Single edits to a minibinder against a Rhodobacterales transporter associated domain

The surface covered by the binder consisted mostly of β-strands, on which exposed hydrophobic side chains lay among basic and acidic ones. It belonged to a transporter associated domain-containing protein from Rhodobacterales, of which the sequence used may represent a single domain. All structures and outcomes described here were computed, not measured, with binding predicted from a model's assessment of the interface.

Target sequence: MLVNFYTPREDDHELILATRLDILGALPRVGDEIHIDDFQGVVSVVRWRIKDEKRLVAVMVDERSLD

Starting minibinder, 89 residues: SRIIVESEGEAKLEDKDGNVVPATITAVQDGDTLTITITFADGTRTFTVTVDLNEPYAENIADAIADVLEDNLDLEIIDMRLRQRIERQ

Predicted structure:
């Protein structure tokens, strides 16, 4: 199952990372801090997509400067 | 009011034997048409396909790439990072 991390941009969303749930280990929760390479942010939405027996998760992350 | 979404980035893919296959991925959506190009790490092998994608949000491009990889190449995404740019005309 794909887990796709997005961040809002002016006109759309940017994909930060697409990975598999078995590699990630667990789904993030709203409010979790996410650090992916140089990107940092806080989870705002966890959206499930169920289509044609396919299950995907979109994780929306608000970019933050986490000093 | 024509929208073009250009995505490019890097992926680590897994083949049917469990090997890690690094690749560069380019995806260009122009209206309902998505063109995906996968370039393998040696820079000399490419795979290009055009598919219909009648959902113009960037969230669907990653899923379409995953389907193309699985259906045509027997590759699964380990991780993929894409930079996206949206152009309106």
């Amino acid at each position: 199952m794909l887990v796709n991390f997005y961040t809002p941009r002016e006109d759309d969303h940017e994909l930060i990372l697409a990975t598999r749930l078995d590699i990630l280990g667990a789904l993030p929760r709203v409010g979790d801090e996410i650090h992916i390479d140089d990107f940092q942010g806080v989870v705002s939405v966890v959206r499930w997509r169920i289509k044609d027996e396919k299950r995907l998760v979109a994780v929306m992350v608000d970019e933050r400067s986490l000093d | 009011s024509r929208i073009i979404v250009e995505s490019e980035g890097e992926a680590k893919l897994e083949d049917k034997d469990g090997n890690v296959v690094p690749a560069t991925i380019t995806a260009v959506q122009d209206g309902d048409t998505l063109t995906i190009t996968i370039t393998f790490a040696d820079g000399t092998r490419t795979f290009t396909v055009t598919v219909d994608l009648n959902e113009p949000y960037a969230e669907n491009i990653a899923d379409a790439i995953a389907d193309v990889l699985e259906d045509n190449l027997d590759l699964e995404i380990i991780d993929m990072r894409l930079r996206q740019r949206i152009e309106r005309q």

Two parts of the binder supplied most of the starting contacts. Its first helix faced target residues including Tyr6, His13, Leu15, Arg47, Arg49 and Lys54, while its fifth strand paired with the target backbone at Ala18 and met the target's Leu2, Leu15, Leu17 and Ile23. Each trial made one edit to the baseline, meaning the best design up to that point, and was compared with it.

1. Ile77Thr scored far below the starting design and was discarded. Ile77, in the binder's fifth strand, had rested against target Leu2; with threonine, the binder could not be placed reliably, so no new contacts could be assigned. Threonine keeps the β-branch of isoleucine but is smaller and carries a hydroxyl, which probably made it a poor partner for this hydrophobic spot.

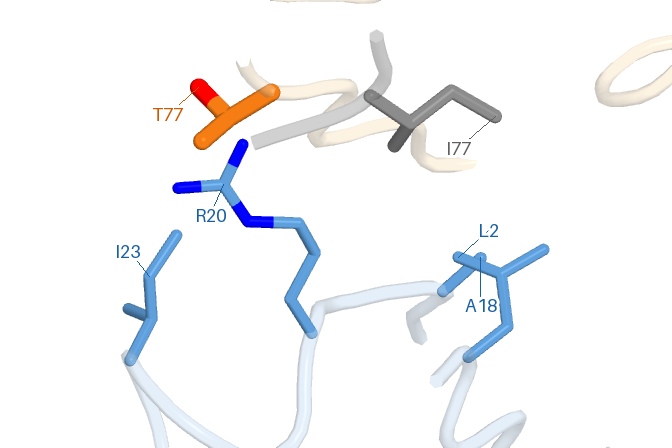
Ile77Thr is superimposed on the earlier design's pose, with the old side chain in gray, the new one in orange, and target Leu2, Ala18, Arg20 and Ile23 in blue. The close-ups each come from a single predicted structure, whose polar contacts are dashed; the text goes by what most predictions agree on, which may be fewer bonds.

2. Asp74Gly was predicted to bind better and became the baseline. Neither residue at this binder loop position made a lasting contact with the target. Elsewhere, binder Asp71 gained a salt bridge to target Lys54 and binder Ile77 reached target Ala18, while binder Glu59 lost a backbone hydrogen bond to target Tyr6 and binder Asp63 left target Asn4 and Leu56. The benefit was presumably indirect, perhaps because glycine allowed the loop between helix and strand more freedom.

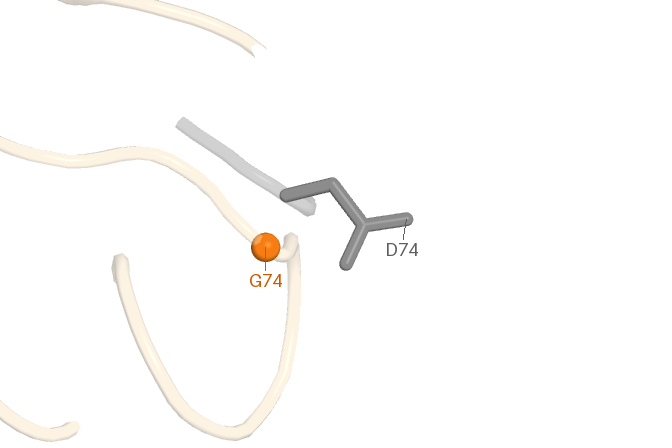
Asp74Gly is shown with no target residue near enough to be drawn.

3. With Ile77Tyr, the modelled interface deteriorated sharply. Tyrosine kept the contacts of isoleucine with target Leu2 and Ala18, added Thr19 and formed a hydrogen bond to Asn4. Binder Asn60 also gained a hydrogen bond to target Arg49, although binder Asp71 lost its salt bridge. These contacts do not readily explain so large a decline; taken with the threonine result, it suggested a site suited to a medium-sized, wholly nonpolar side chain.

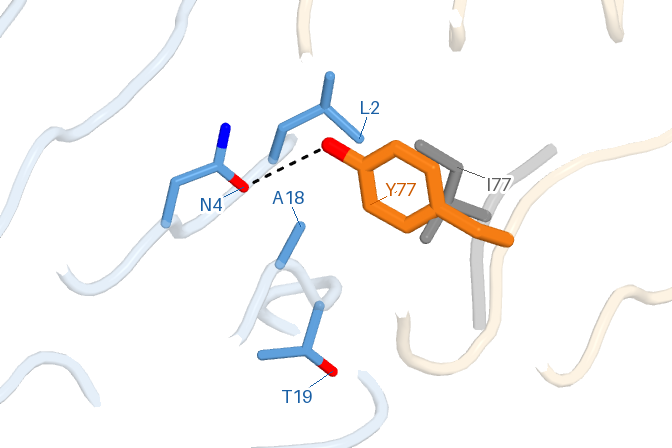
Ile77Tyr appears beside target Leu2, Asn4, Ala18 and Thr19.

4. Asp67Tyr came out far behind in the prediction. The aspartate, on the binder's first helix, had formed a salt bridge with target Lys54, whereas tyrosine merely lay against the lysine. Among several shifts elsewhere, binder Asp71 also lost its bridge to Lys54. Removing negative charge from beside this basic residue was a likely cause.

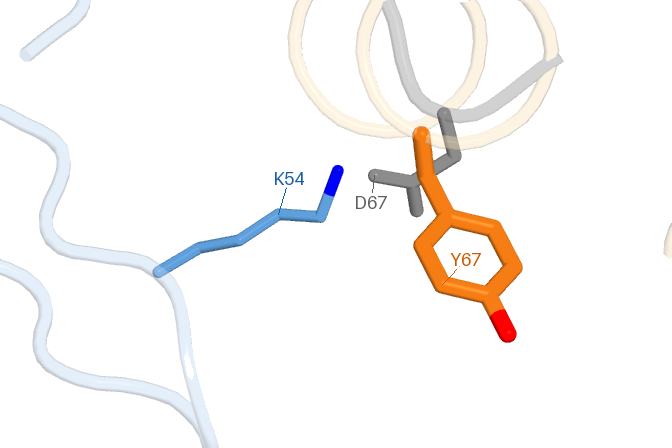
Asp67Tyr is drawn with target Lys54.

5. Leu82Val made the modelled interaction stronger, and it joined Asp74Gly in the baseline. Both side chains at this fifth-strand position touched target Leu15. The gains lay around the start of the binder's helix, where Pro56 met target His13, Tyr57 made a backbone hydrogen bond to target Asp12, and Ala58 met target Tyr6. The shorter valine, which is also well suited to β-strands, may have let that region settle closer.

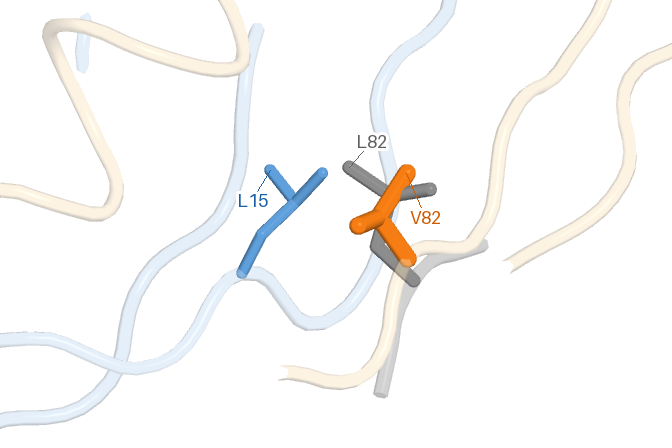
Leu82Val is shown next to target Leu15.

6. Glu76Leu was predicted to bind much worse. A salt bridge from the binder's fifth strand to target Arg20 gave way to simple contact between leucine and the arginine. The contacts gained with valine at position 82 also disappeared, and new ones, such as binder Ala66 against target Leu2, did not compensate. Arg20 appeared to need an acidic partner here.

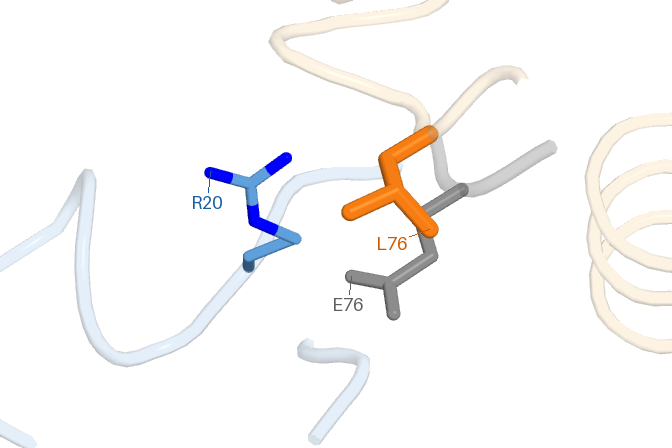
Glu76Leu appears with target Arg20.

7. Asn72Glu scored about level with the baseline and was not adopted. Although on the binder's first helix, this position had no persistent contact with the target as either asparagine or glutamate. An added negative charge without a partner evidently offered little.

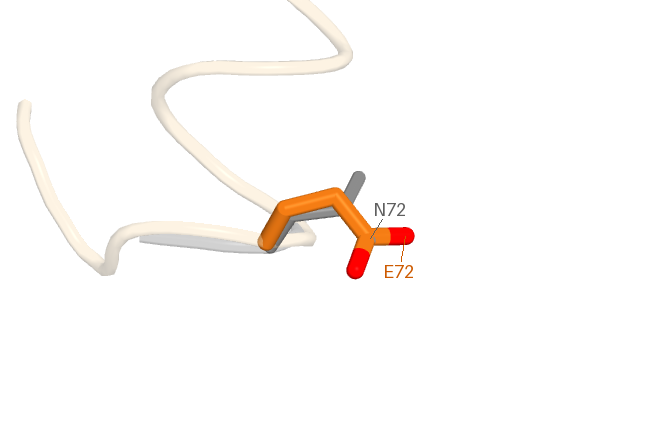
Asn72Glu is shown without target residues, none being close enough to draw.

8. Ala62Gly left the modelled interaction much weaker. The alanine methyl group had projected from the binder's helix onto target Leu15, whereas glycine only grazed Leu15 and Asn4. Hydrogen bonds from binder Ala58 and Gln84 to target Asp12 were lost as well. The edit probably opened a small hydrophobic gap, and the low helix propensity of glycine may have added to the cost.

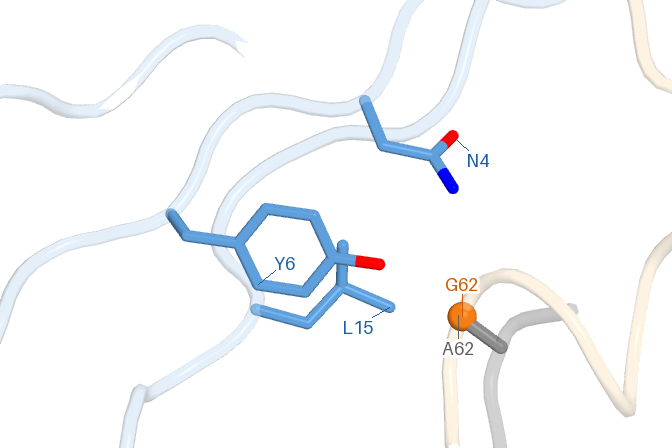
Ala62Gly is drawn among target Asn4, Tyr6 and Leu15.

9. The Asp71Trp variant scored far below the baseline. The aspartate had linked the binder's helix to target Lys54 by a salt bridge, but tryptophan found no stable contact. Binder Pro56 and Tyr57 also lost their hold on target His13 and Asp12, despite gains at binder Asp63 and Ile78. As at position 67, an aromatic ring seemed unable to replace an acid near Lys54.

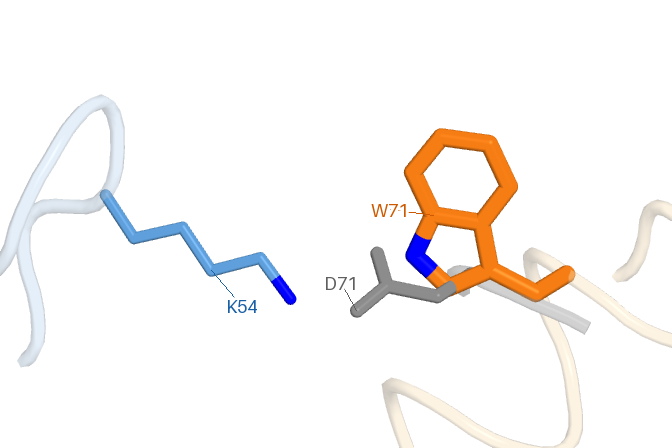
Asp71Trp is shown with target Lys54.

10. Asp63Phe caused a large deterioration of the modelled interface. In the baseline, this helix aspartate formed a salt bridge with target Arg49; phenylalanine instead leaned on target Leu56. No other contacts changed, which suggested that the charge pair was worth considerably more than the hydrophobic contact replacing it.

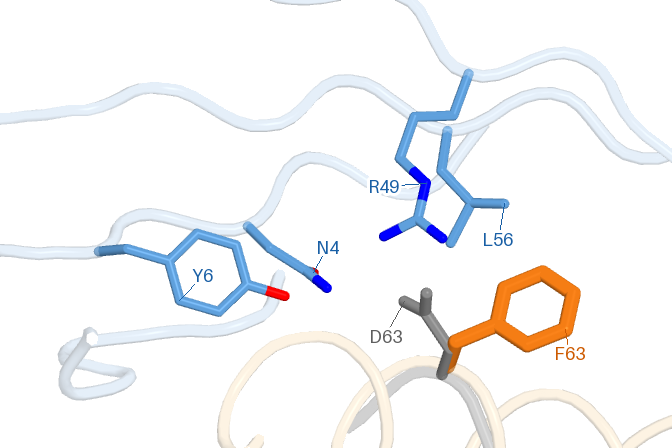
Asp63Phe appears with target Asn4, Tyr6, Arg49 and Leu56.

11. For Ala58Leu, predicted binding was far worse. Alanine, near the start of the binder's helix, had fitted against target Tyr6 and His13 and made a backbone hydrogen bond to Asp12. Leucine retained only His13, and binder Gln84 and Asp71 lost their polar contacts, although binder Glu55 gained a salt bridge to target Lys51. The larger side chain probably wedged apart a closely fitting region.

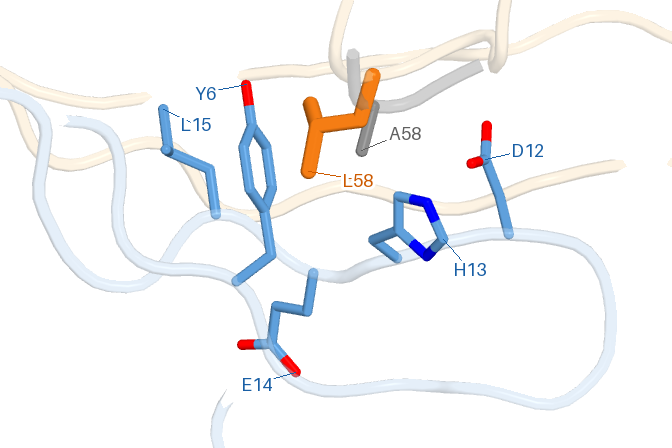
Ala58Leu is drawn beside target Tyr6, Asp12, His13, Glu14 and Leu15.

12. Asp67Glu left the modelled interaction essentially unchanged, so aspartate was retained. The longer glutamate only brushed target Lys54, where aspartate had formed a salt bridge. Set against the tyrosine result, this implied that a negative charge in the vicinity mattered more at this helix position than the exact geometry of the pair.

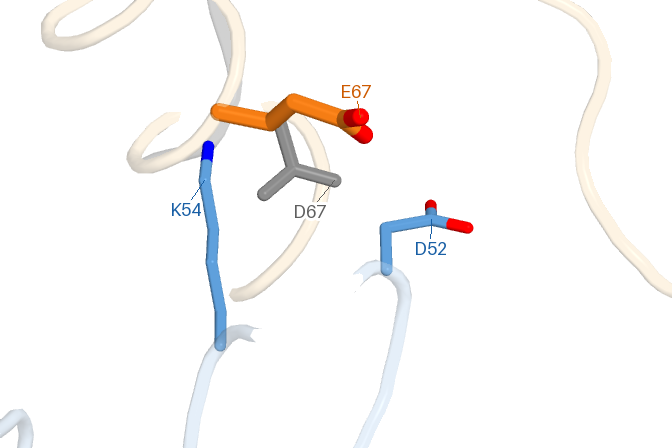
Asp67Glu is shown near target Asp52 and Lys54.

13. Met80Trp came out roughly even in the prediction and was set aside. Tryptophan preserved both the side-chain contact and the backbone pairing between the binder's fifth strand and target Ala18, and it also reached target Leu15. Binder Asp63 and Val82 gained contacts while Pro56 and Tyr57 lost theirs. These shifts may have cancelled, and a position that binds partly through its backbone could plausibly accommodate either large hydrophobic residue.

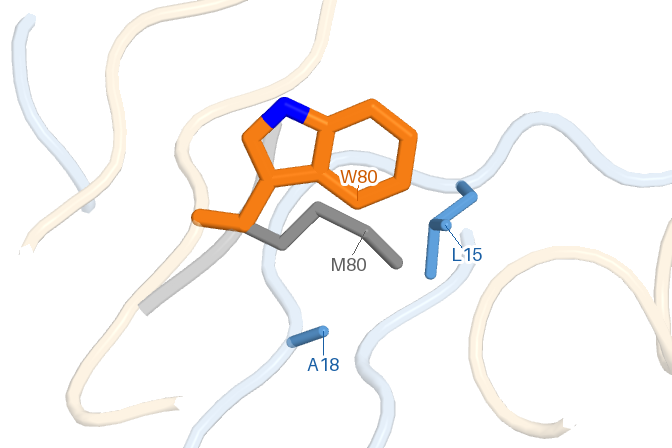
Met80Trp appears alongside target Leu15 and Ala18.

14. Glu59Asp scored below the baseline. From the binder's helix, glutamate had formed salt bridges with target Arg47 and Arg49, hydrogen-bonded to His13 and lain against Tyr6. Aspartate made hydrogen bonds to Tyr6 and His13 and still touched Arg49, but bridged neither arginine; binder Ala58 and Gln84 also lost their bonds to target Asp12. Since the charge was unchanged, the shorter reach was the likely cause.

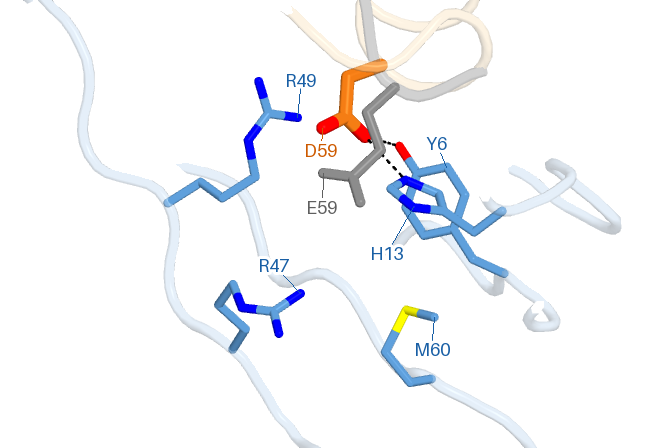
Glu59Asp is drawn among target Tyr6, His13, Arg47, Arg49 and Met60.

15. After Glu59Ala, the modelled interaction became far weaker. Alanine made only glancing contact with target Tyr6 and Arg49, losing the salt bridges and the hydrogen bond to His13, and binder Ala58 again lost its bond to target Asp12. The steeper decline than with aspartate suggested that the carboxylate and the length of the chain bearing it both contributed.

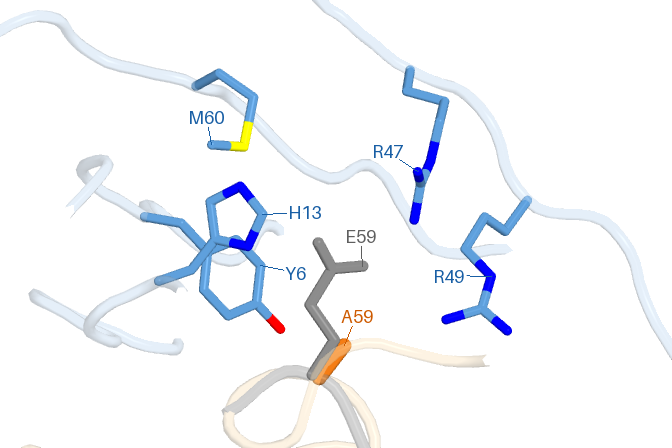
Glu59Ala is shown with target Tyr6, His13, Arg47, Arg49 and Met60.

16. Val82Phe finished far behind the baseline in the prediction. Phenylalanine still touched target Leu15 and even gained a backbone hydrogen bond with target Ile16, so the contacts did not account for the result. With valine ahead of both leucine and phenylalanine, this strand position appeared to favor a compact, β-branched side chain.

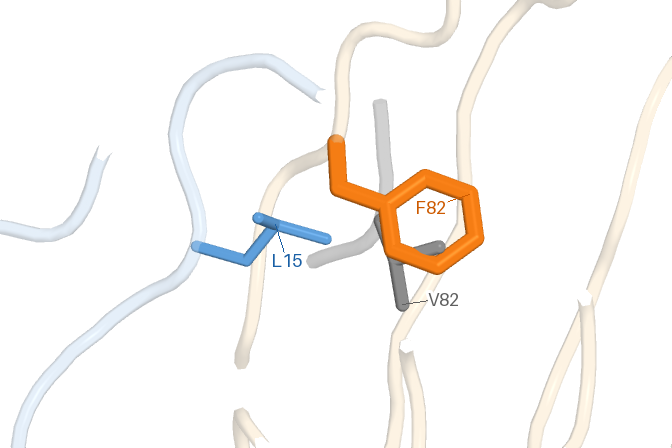
Val82Phe appears next to target Leu15.

The best design overall was Asp74Gly + Leu82Val. It was predicted to bind far better than the starting design, and its interface was modelled with confidence.

Final sequence: SRIIVESEGEAKLEDKDGNVVPATITAVQDGDTLTITITFADGTRTFTVTVDLNEPYAENIADAIADVLEDNLGLEIIDMRVRQRIERQ

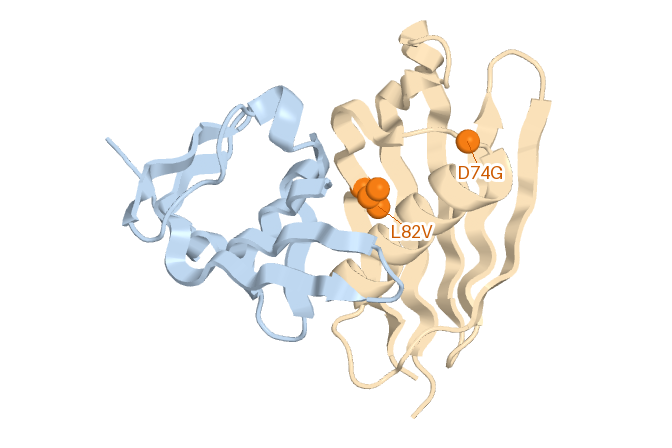
The whole final complex is shown with the target in pale blue, the binder in pale orange, and the changes of Asp74Gly + Leu82Val as orange spheres.

Taken together, the predictions favored a binder that met the basic residues of this target with acids. Binder position 59 did best with the full reach of glutamate toward target Arg47 and Arg49, supported by binder Asp63 at Arg49, binder Asp67 and Asp71 at target Lys54, and binder Glu76 at target Arg20. Glutamate served about as well at position 67. The hydrophobic contacts favored modest side chains: alanine at binder position 58 against target Tyr6 and His13, alanine at 62 and valine at 82 against target Leu15, and isoleucine at 77 against target Leu2. Binder position 80, paired with the target backbone, accepted methionine or tryptophan, and glycine was preferred to aspartate in the loop at 74. The predictions argued against exchanging interface acids for nonpolar or aromatic residues, adding bulk at binder positions 58, 77 or 82, and trimming the side chains at 59, 62 or 77.